User: What surface does this nanobody cover on its target, an SMI1/KNR4 family protein from Gammaproteobacteria?

Target: MSIEKEAREFKEKTGIELPVSLVELYKEKGNGGFGPDCGMLGIITGHKTDLDDSILSLYQSFCSGDPDDPNWVWPKELVPFIHVGCAIHYCIDSTSSASSVIEFDPTDYASEVGPKDHFREVCPSFMEWVASNV

Starting nanobody: QVQLVESGGGLVQAGGSLRLSCAASGSISGAIFMGWYRQAPGKQRELVAAIILGRVLYYADSVKGRFTLSRDNAKNTVYLQMNSLKPEDTAVYYCNVNGSDKYWGQGTQVTVSS

Here is the predicted structure of the unmutated complex.
Amino acid sequence: MSIEKEAREFKEKTGIELPVSLVELYKEKGNGGFGPDCGMLGIITGHKTDLDDSILSLYQSFCSGDPDDPNWVWPKELVPFIHVGCAIHYCIDSTSSASSVIEFDPTDYASEVGPKDHFREVCPSFMEWVASNV
Amino acid sequence: QVQLVESGGGLVQAGGSLRLSCAASGSISGAIFMGWYRQAPGKQRELVAAIILGRVLYYADSVKGRFTLSRDNAKNTVYLQMNSLKPEDTAVYYCNVNGSDKYWGQGTQVTVSS
Repeated sequence: MSIEKEAREFKEKTGIELPVSLVELYKEKGNGGFGPDCGMLGIITGHKTDLDDSILSLYQSFCSGDPDDPNWVWPKELVPFIHVGCAIHYCIDSTSSASSVIEFDPTDYASEVGPKDHFREVCPSFMEWVASNV
Repeated sequence: QVQLVESGGGLVQAGGSLRLSCAASGSISGAIFMGWYRQAPGKQRELVAAIILGRVLYYADSVKGRFTLSRDNAKNTVYLQMNSLKPEDTAVYYCNVNGSDKYWGQGTQVTVSS
């Protein structure tokens, strides 16, 4: 399955357009398995976490949340693309022009305001993050 | 404020099994994070396994295939099933539920003899 076809299927299933910078990187390097830590995740197929998650399955899981938490709202623009250790994931912000890299740290949940306290920007640009880490 | 009490530790020979329990004083339903950490003497505390948003999404490399994390929301309890134990697993094990506060209880000692 081509990277372009998987990106279209991701959009069909989620409503989210994957950033061009991510799609072009994956066309060059392959459908995940490269990069730091446990490796960049494949979009739908390709490289998976040890628990069998792709970008798509992880995104869908985060959006759905825990069925026992009806107030959970995942920021729909944030697409996880790599597990960086200690349950921390990096996400790409699909709506920002530079496609910021945002950390999701589930252990830092400290607020009654919902999930935003779990997020911090770690790089203002996906391509800058790639240059330093891939 | 949720209080956590770890139990189930003990002395066991290598190759043995233990099941750790983490009983919570309040509901753990819908917690963003539920996890077990361990700390051996002179070492940094490390995350061993975690449930994130209701799914098990993390095991440390050193325990993959041997440890299984689960929860029982009706009992407000998180479990760590530890099989094929090794001396390197010797540590105090701590749970954390609700990532908003990182309170640490006394933990439960696991000692694995060779």

Advisor: Mostly loops, with some helix and strand. The target's Phe62, Trp72, Phe104 and Pro106 offer hydrophobic surface to CDR1 and CDR2, while its Asp50, Asp53 and Asp66 pair with basic binder residues. Numbering is sequential along each chain. All structures and binding effects here are computed rather than measured. Each mutant is compared with the template, the best design so far.

User: Would alanine in place of Ser29, valine in place of Leu53 and threonine in place of Arg55 weaken binding?

Advisor: Yes, predicted binding is far weaker. In the template, Ser29 meets target Asp68, Leu53 rests against target Phe62 and Trp72, and Arg55 forms a salt bridge with target Asp53. The mutant cannot be placed reliably, so its contacts are unknown.

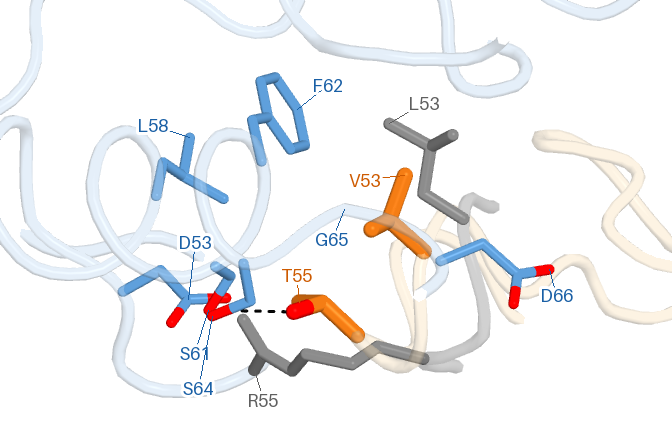
Valine in place of Leu53 and threonine in place of Arg55 (old gray, new orange), with target Asp53, Ser61 and Phe62 (blue). These views use one predicted model apiece and draw its polar contacts as dashes; the text counts only contacts that most of the models share.

User: Tighter or looser with glycine in place of Asp101?

Advisor: Neither, by prediction. At this CDR3 position, neither residue makes lasting contact with the target.

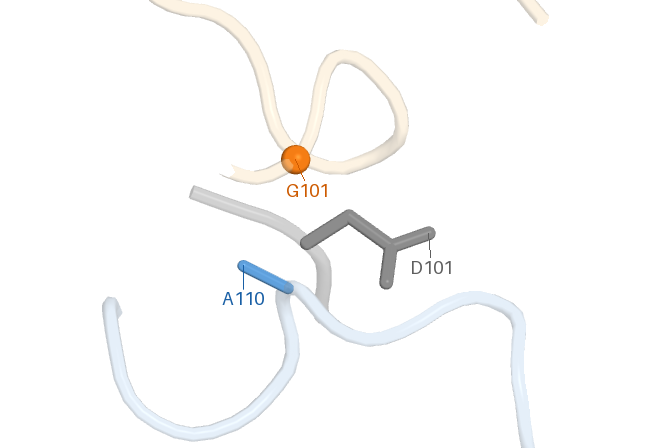
Glycine in place of Asp101, with target Ala110.

User: How does a mutant fare with tyrosine in place of Ala31, serine in place of Ile32 and histidine in place of Ser100?

Advisor: It is predicted to fare worse. In CDR1, Ile32 packs against target Trp72, Pro106 and His118. Serine keeps Trp72 and hydrogen-bonds to His118 but loses Pro106. Positions 31 and 100 only graze the target before and after, so reduced hydrophobic packing is a plausible, though not isolated, cause.

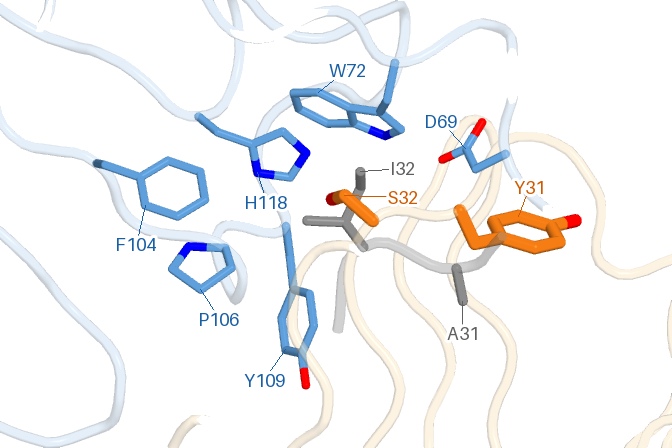
Serine in place of Ile32 and tyrosine in place of Ala31, with target Trp72, Pro106 and His118.

User: Would threonine in place of Arg55, alone, weaken binding?

Advisor: Yes, predicted binding weakens. This CDR2 arginine pairs with target Asp53 and hydrogen-bonds to target Ser61. Short, uncharged threonine merely brushes Ser61, suggesting that reach and charge matter.

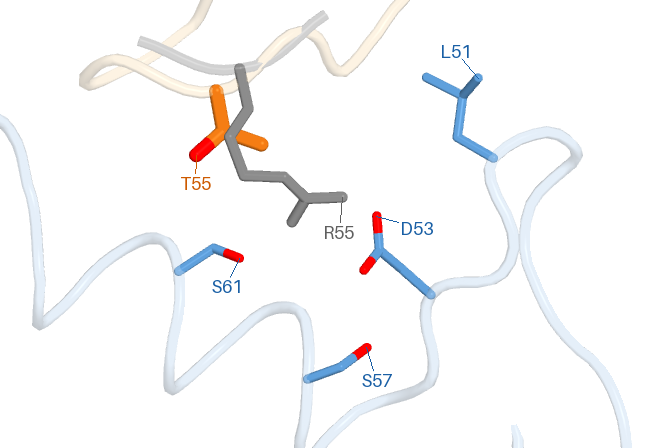
Threonine in place of Arg55, with target Asp53 and Ser61.

User: Tighter or looser with threonine in place of Ile32, lysine in place of Leu57 and valine in place of Tyr58?

Advisor: Looser, as modelled. Thr32 keeps target Trp72 and hydrogen-bonds to the target's Pro106 backbone, but packs less widely. In CDR2, Lys57 leaves target Leu58 and Phe62 for Leu51, and Val58 loses target Cys86. Binder Arg55 also trades its salt bridge for other contacts, so no single cause stands out.

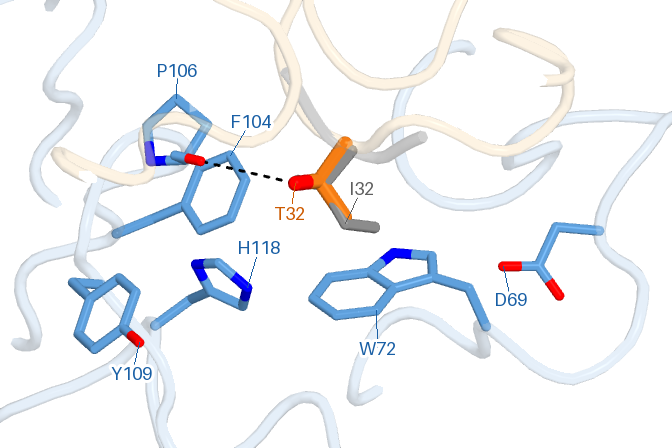
Threonine in place of Ile32, with target Trp72, Pro106 and His118.

User: How does the nanobody fare with serine in place of Ile32, phenylalanine in place of Leu57 and leucine in place of Ser100?

Advisor: Far worse, by prediction, with no dependable binding arrangement. Ile32 and Leu57 both cover hydrophobic target surface in the template. Shrinking one while enlarging the other may spoil that fit.

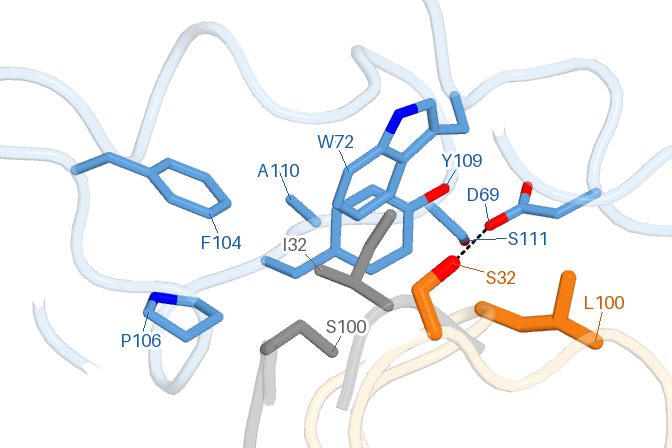
Serine in place of Ile32 and leucine in place of Ser100, with target Trp72, Pro106 and Tyr109.

User: Would isoleucine in place of Asp101 weaken binding?

Advisor: No, predicted binding is about the same. Like aspartate and glycine, isoleucine finds no stable partner on the target. The starting design remains the template.

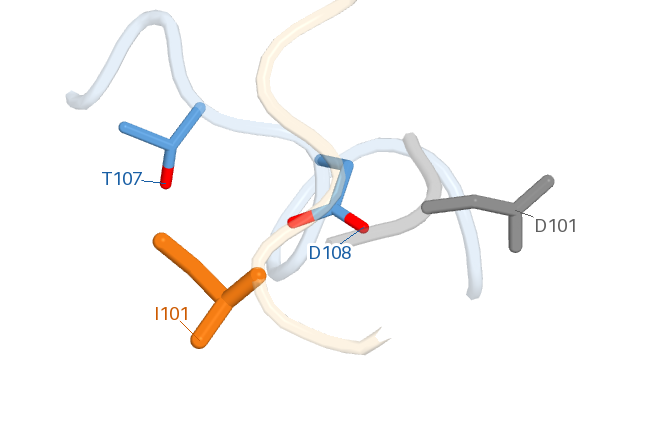
Isoleucine in place of Asp101, with target Thr107 and Asp108 and the old binder overlaid on the new pose.

User: Tighter or looser with leucine in place of Phe33, alanine in place of Gly99 and glycine in place of Ser100?

Advisor: Tighter, as computed, and all three enter the template. Leu33 preserves phenylalanine's packing against target Pro106 and Thr107, while positions 99 and 100 lose their faint contacts. Binder Leu53 gains target Trp74, and binder Asn98 hydrogen-bonds to the target's Pro106 backbone. The benefit may therefore come from the loops settling differently.

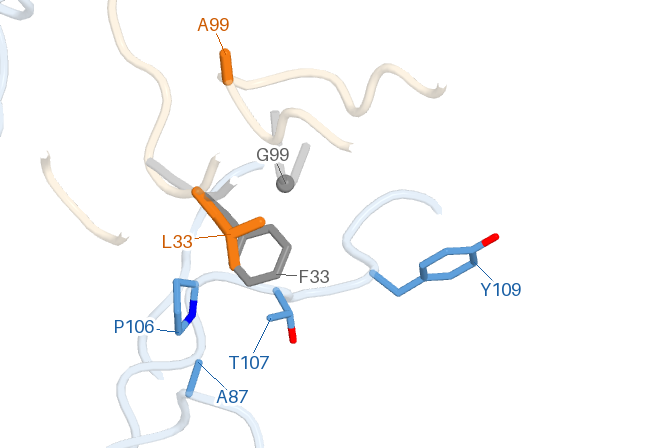
Leucine in place of Phe33 and alanine in place of Gly99, with target Pro106 and Thr107.

User: How does lysine in place of Asn98 fare?

Advisor: Far worse, by prediction. Asparagine's hydrogen bond to the target's Pro106 backbone disappears, and lysine only skims target Pro106, Pro115 and His118. A short, neutral amide seems to fit better than a long, charged chain.

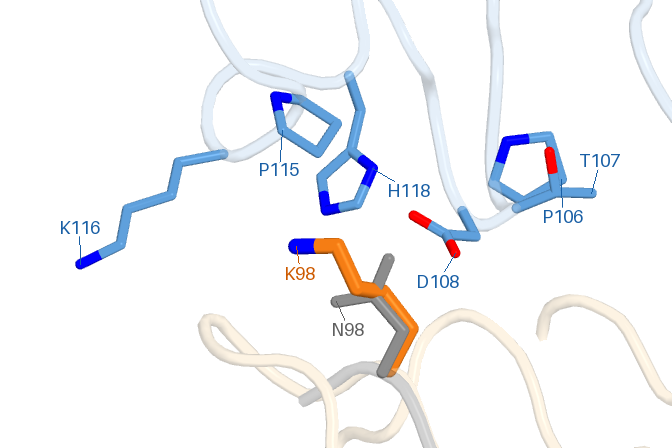
Lysine in place of Asn98, with target Pro106, Pro115 and His118.

User: Would glycine in place of Ser29, isoleucine in place of Val56 and phenylalanine in place of Tyr58 weaken binding?

Advisor: Yes, predicted binding drops sharply, and no trustworthy complex emerges. Ser29 and Val56 hardly touch the target, whereas Tyr58 lies against target His83, Cys86 and Ala87. Phenylalanine removes only its hydroxyl, so these contacts do not readily explain so large a loss.

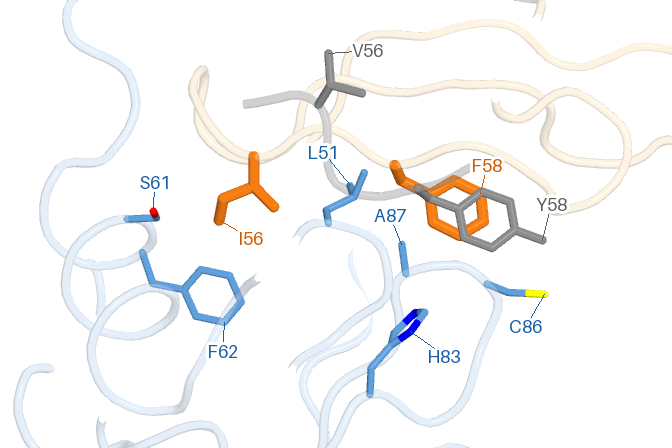
Phenylalanine in place of Tyr58 and isoleucine in place of Val56, with target Leu51, His83 and Cys86.

User: Tighter or looser with leucine in place of Ile52, methionine in place of Tyr59 and tyrosine in place of Gly100?

Advisor: Much looser, as modelled, with the placement uncertain. In the template, Ile52 sits against target Ala87, Phe104 and Pro106, and Tyr59 against target Leu51. Altered shape there, or added bulk at position 100, could be responsible.

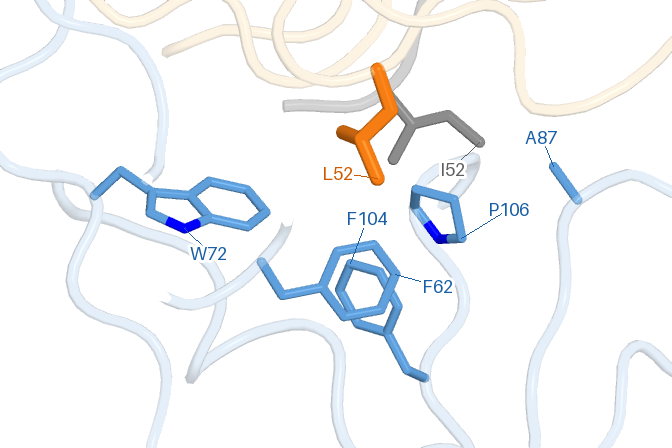
Leucine in place of Ile52, with target Ala87, Phe104 and Pro106.

User: How does glycine in place of Leu53 fare?

Advisor: Better, by prediction, and it joins the template. Glycine gives up leucine's packing against target Phe62, Trp72, Trp74 and Phe104, and a backbone hydrogen bond to target Asp66. However, binder Ile32 gains target Pro115, binder Gly54 forms a backbone hydrogen bond with target Gly65, and binder Lys75 pairs with Asp66. Removing the side chain may let other residues seat better.

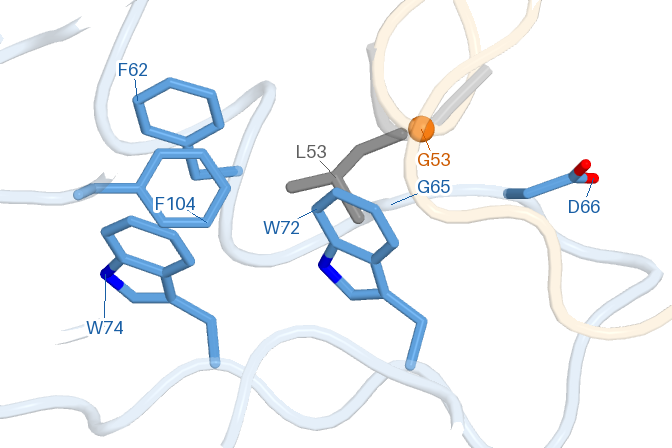
Glycine in place of Leu53, with target Phe62, Gly65, Asp66 and Trp72.

User: Would threonine in place of Ser29, lysine in place of Ala99 and glycine in place of Asp101 weaken binding?

Advisor: No, predicted binding improves, and all three carry forward. Thr29 gains packing against target Asp68, and Gly101 forms a backbone hydrogen bond with target Ala110. Lys99, like alanine, just grazes target Val113, while the recent bonds from binder Gly54 and Lys75 disappear. Gly101 alone makes little difference in the starting design, so credit belongs to the combination.

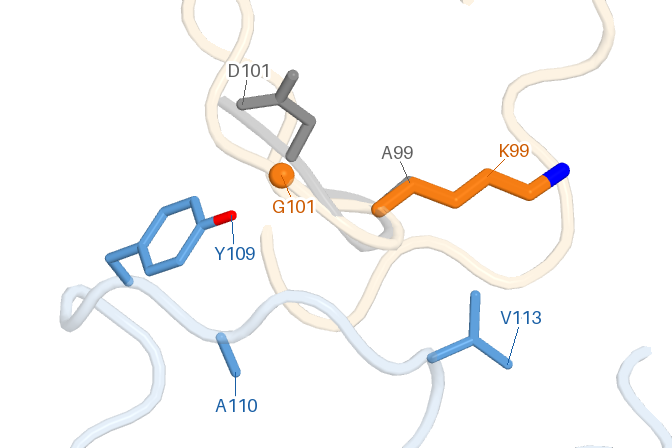
Glycine in place of Asp101 and lysine in place of Ala99, with target Ala110 and Val113.

User: Tighter or looser with valine in place of Ile32, leucine in place of Ile52 and alanine in place of Gly100?

Advisor: Far looser, as computed. The smaller Val32 keeps target Trp72 and His118 but loses Phe104, Pro106 and Pro115. Leu52 exchanges target Pro106 for Phe62, and position 100 stays peripheral. Losing both isoleucines' contacts with Pro106 may explain the decline.

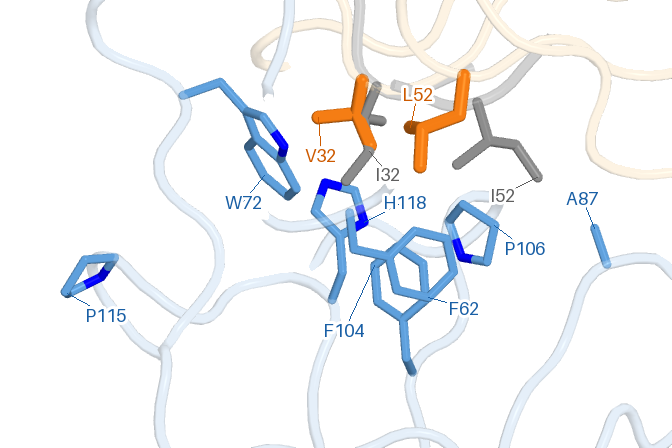
Valine in place of Ile32 and leucine in place of Ile52, with target Phe62, Phe104 and Pro106.

User: How does a mutant fare with lysine in place of Thr29, tryptophan in place of Ile52 and alanine in place of Tyr58?

Advisor: Far worse, by prediction, without a credible bound structure. Tryptophan might crowd target Phe104 and Pro106, where isoleucine fits, and alanine removes the ring covering target His83, Cys86 and Ala87.

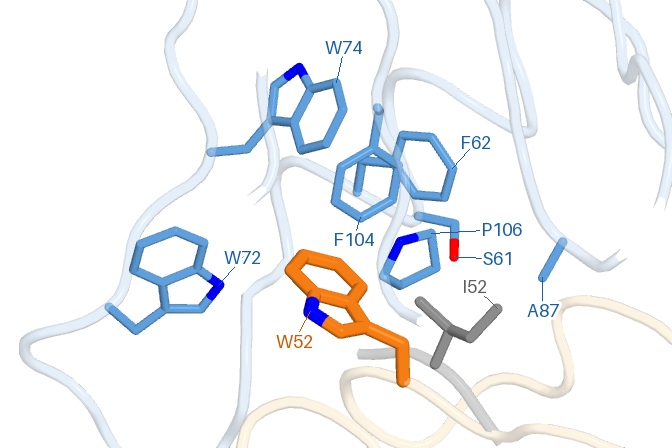
Tryptophan in place of Ile52, with target Phe62, Phe104 and Pro106.

User: Which design is best overall?

Advisor: The template carrying Thr29, Leu33, Gly53, Lys99, Gly100 and Gly101. It is predicted to bind far better than the start, through a confidently modelled interface.

Final nanobody: QVQLVESGGGLVQAGGSLRLSCAASGSITGAILMGWYRQAPGKQRELVAAIIGGRVLYYADSVKGRFTLSRDNAKNTVYLQMNSLKPEDTAVYYCNVNKGGKYWGQGTQVTVSS

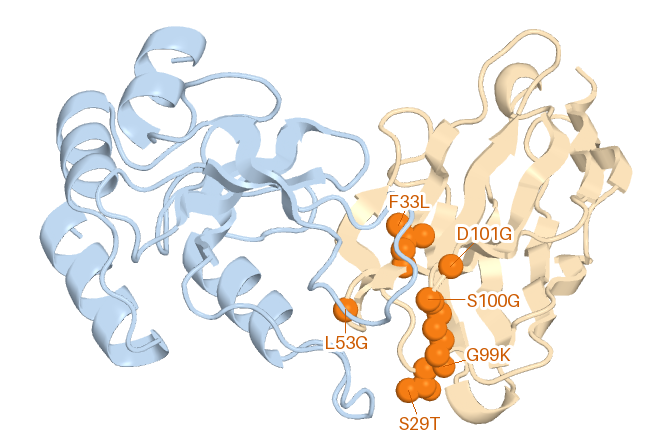
The final complex, with the target pale blue, the binder pale orange and side chains differing from the start as orange spheres.

User: What does this target want from a binder?

Advisor: The predictions favor closely fitted hydrophobic side chains: binder Ile32, Leu33 and Ile52 around target Pro106, binder Leu57 against target Leu58 and Phe62, and binder Tyr58 over target His83 and Cys86. That evidence comes from combined substitutions. Single substitutions support three binder choices: long, positive Arg55 for target Asp53, the Asn98 amide for the target's Pro106 backbone, and glycine at 53.

The predictions disfavor smaller or polar residues at binder position 32, reshaping Ile52 or Tyr58, threonine at 55 and lysine at 98. Even conservative substitutions deserve caution around this hydrophobic patch.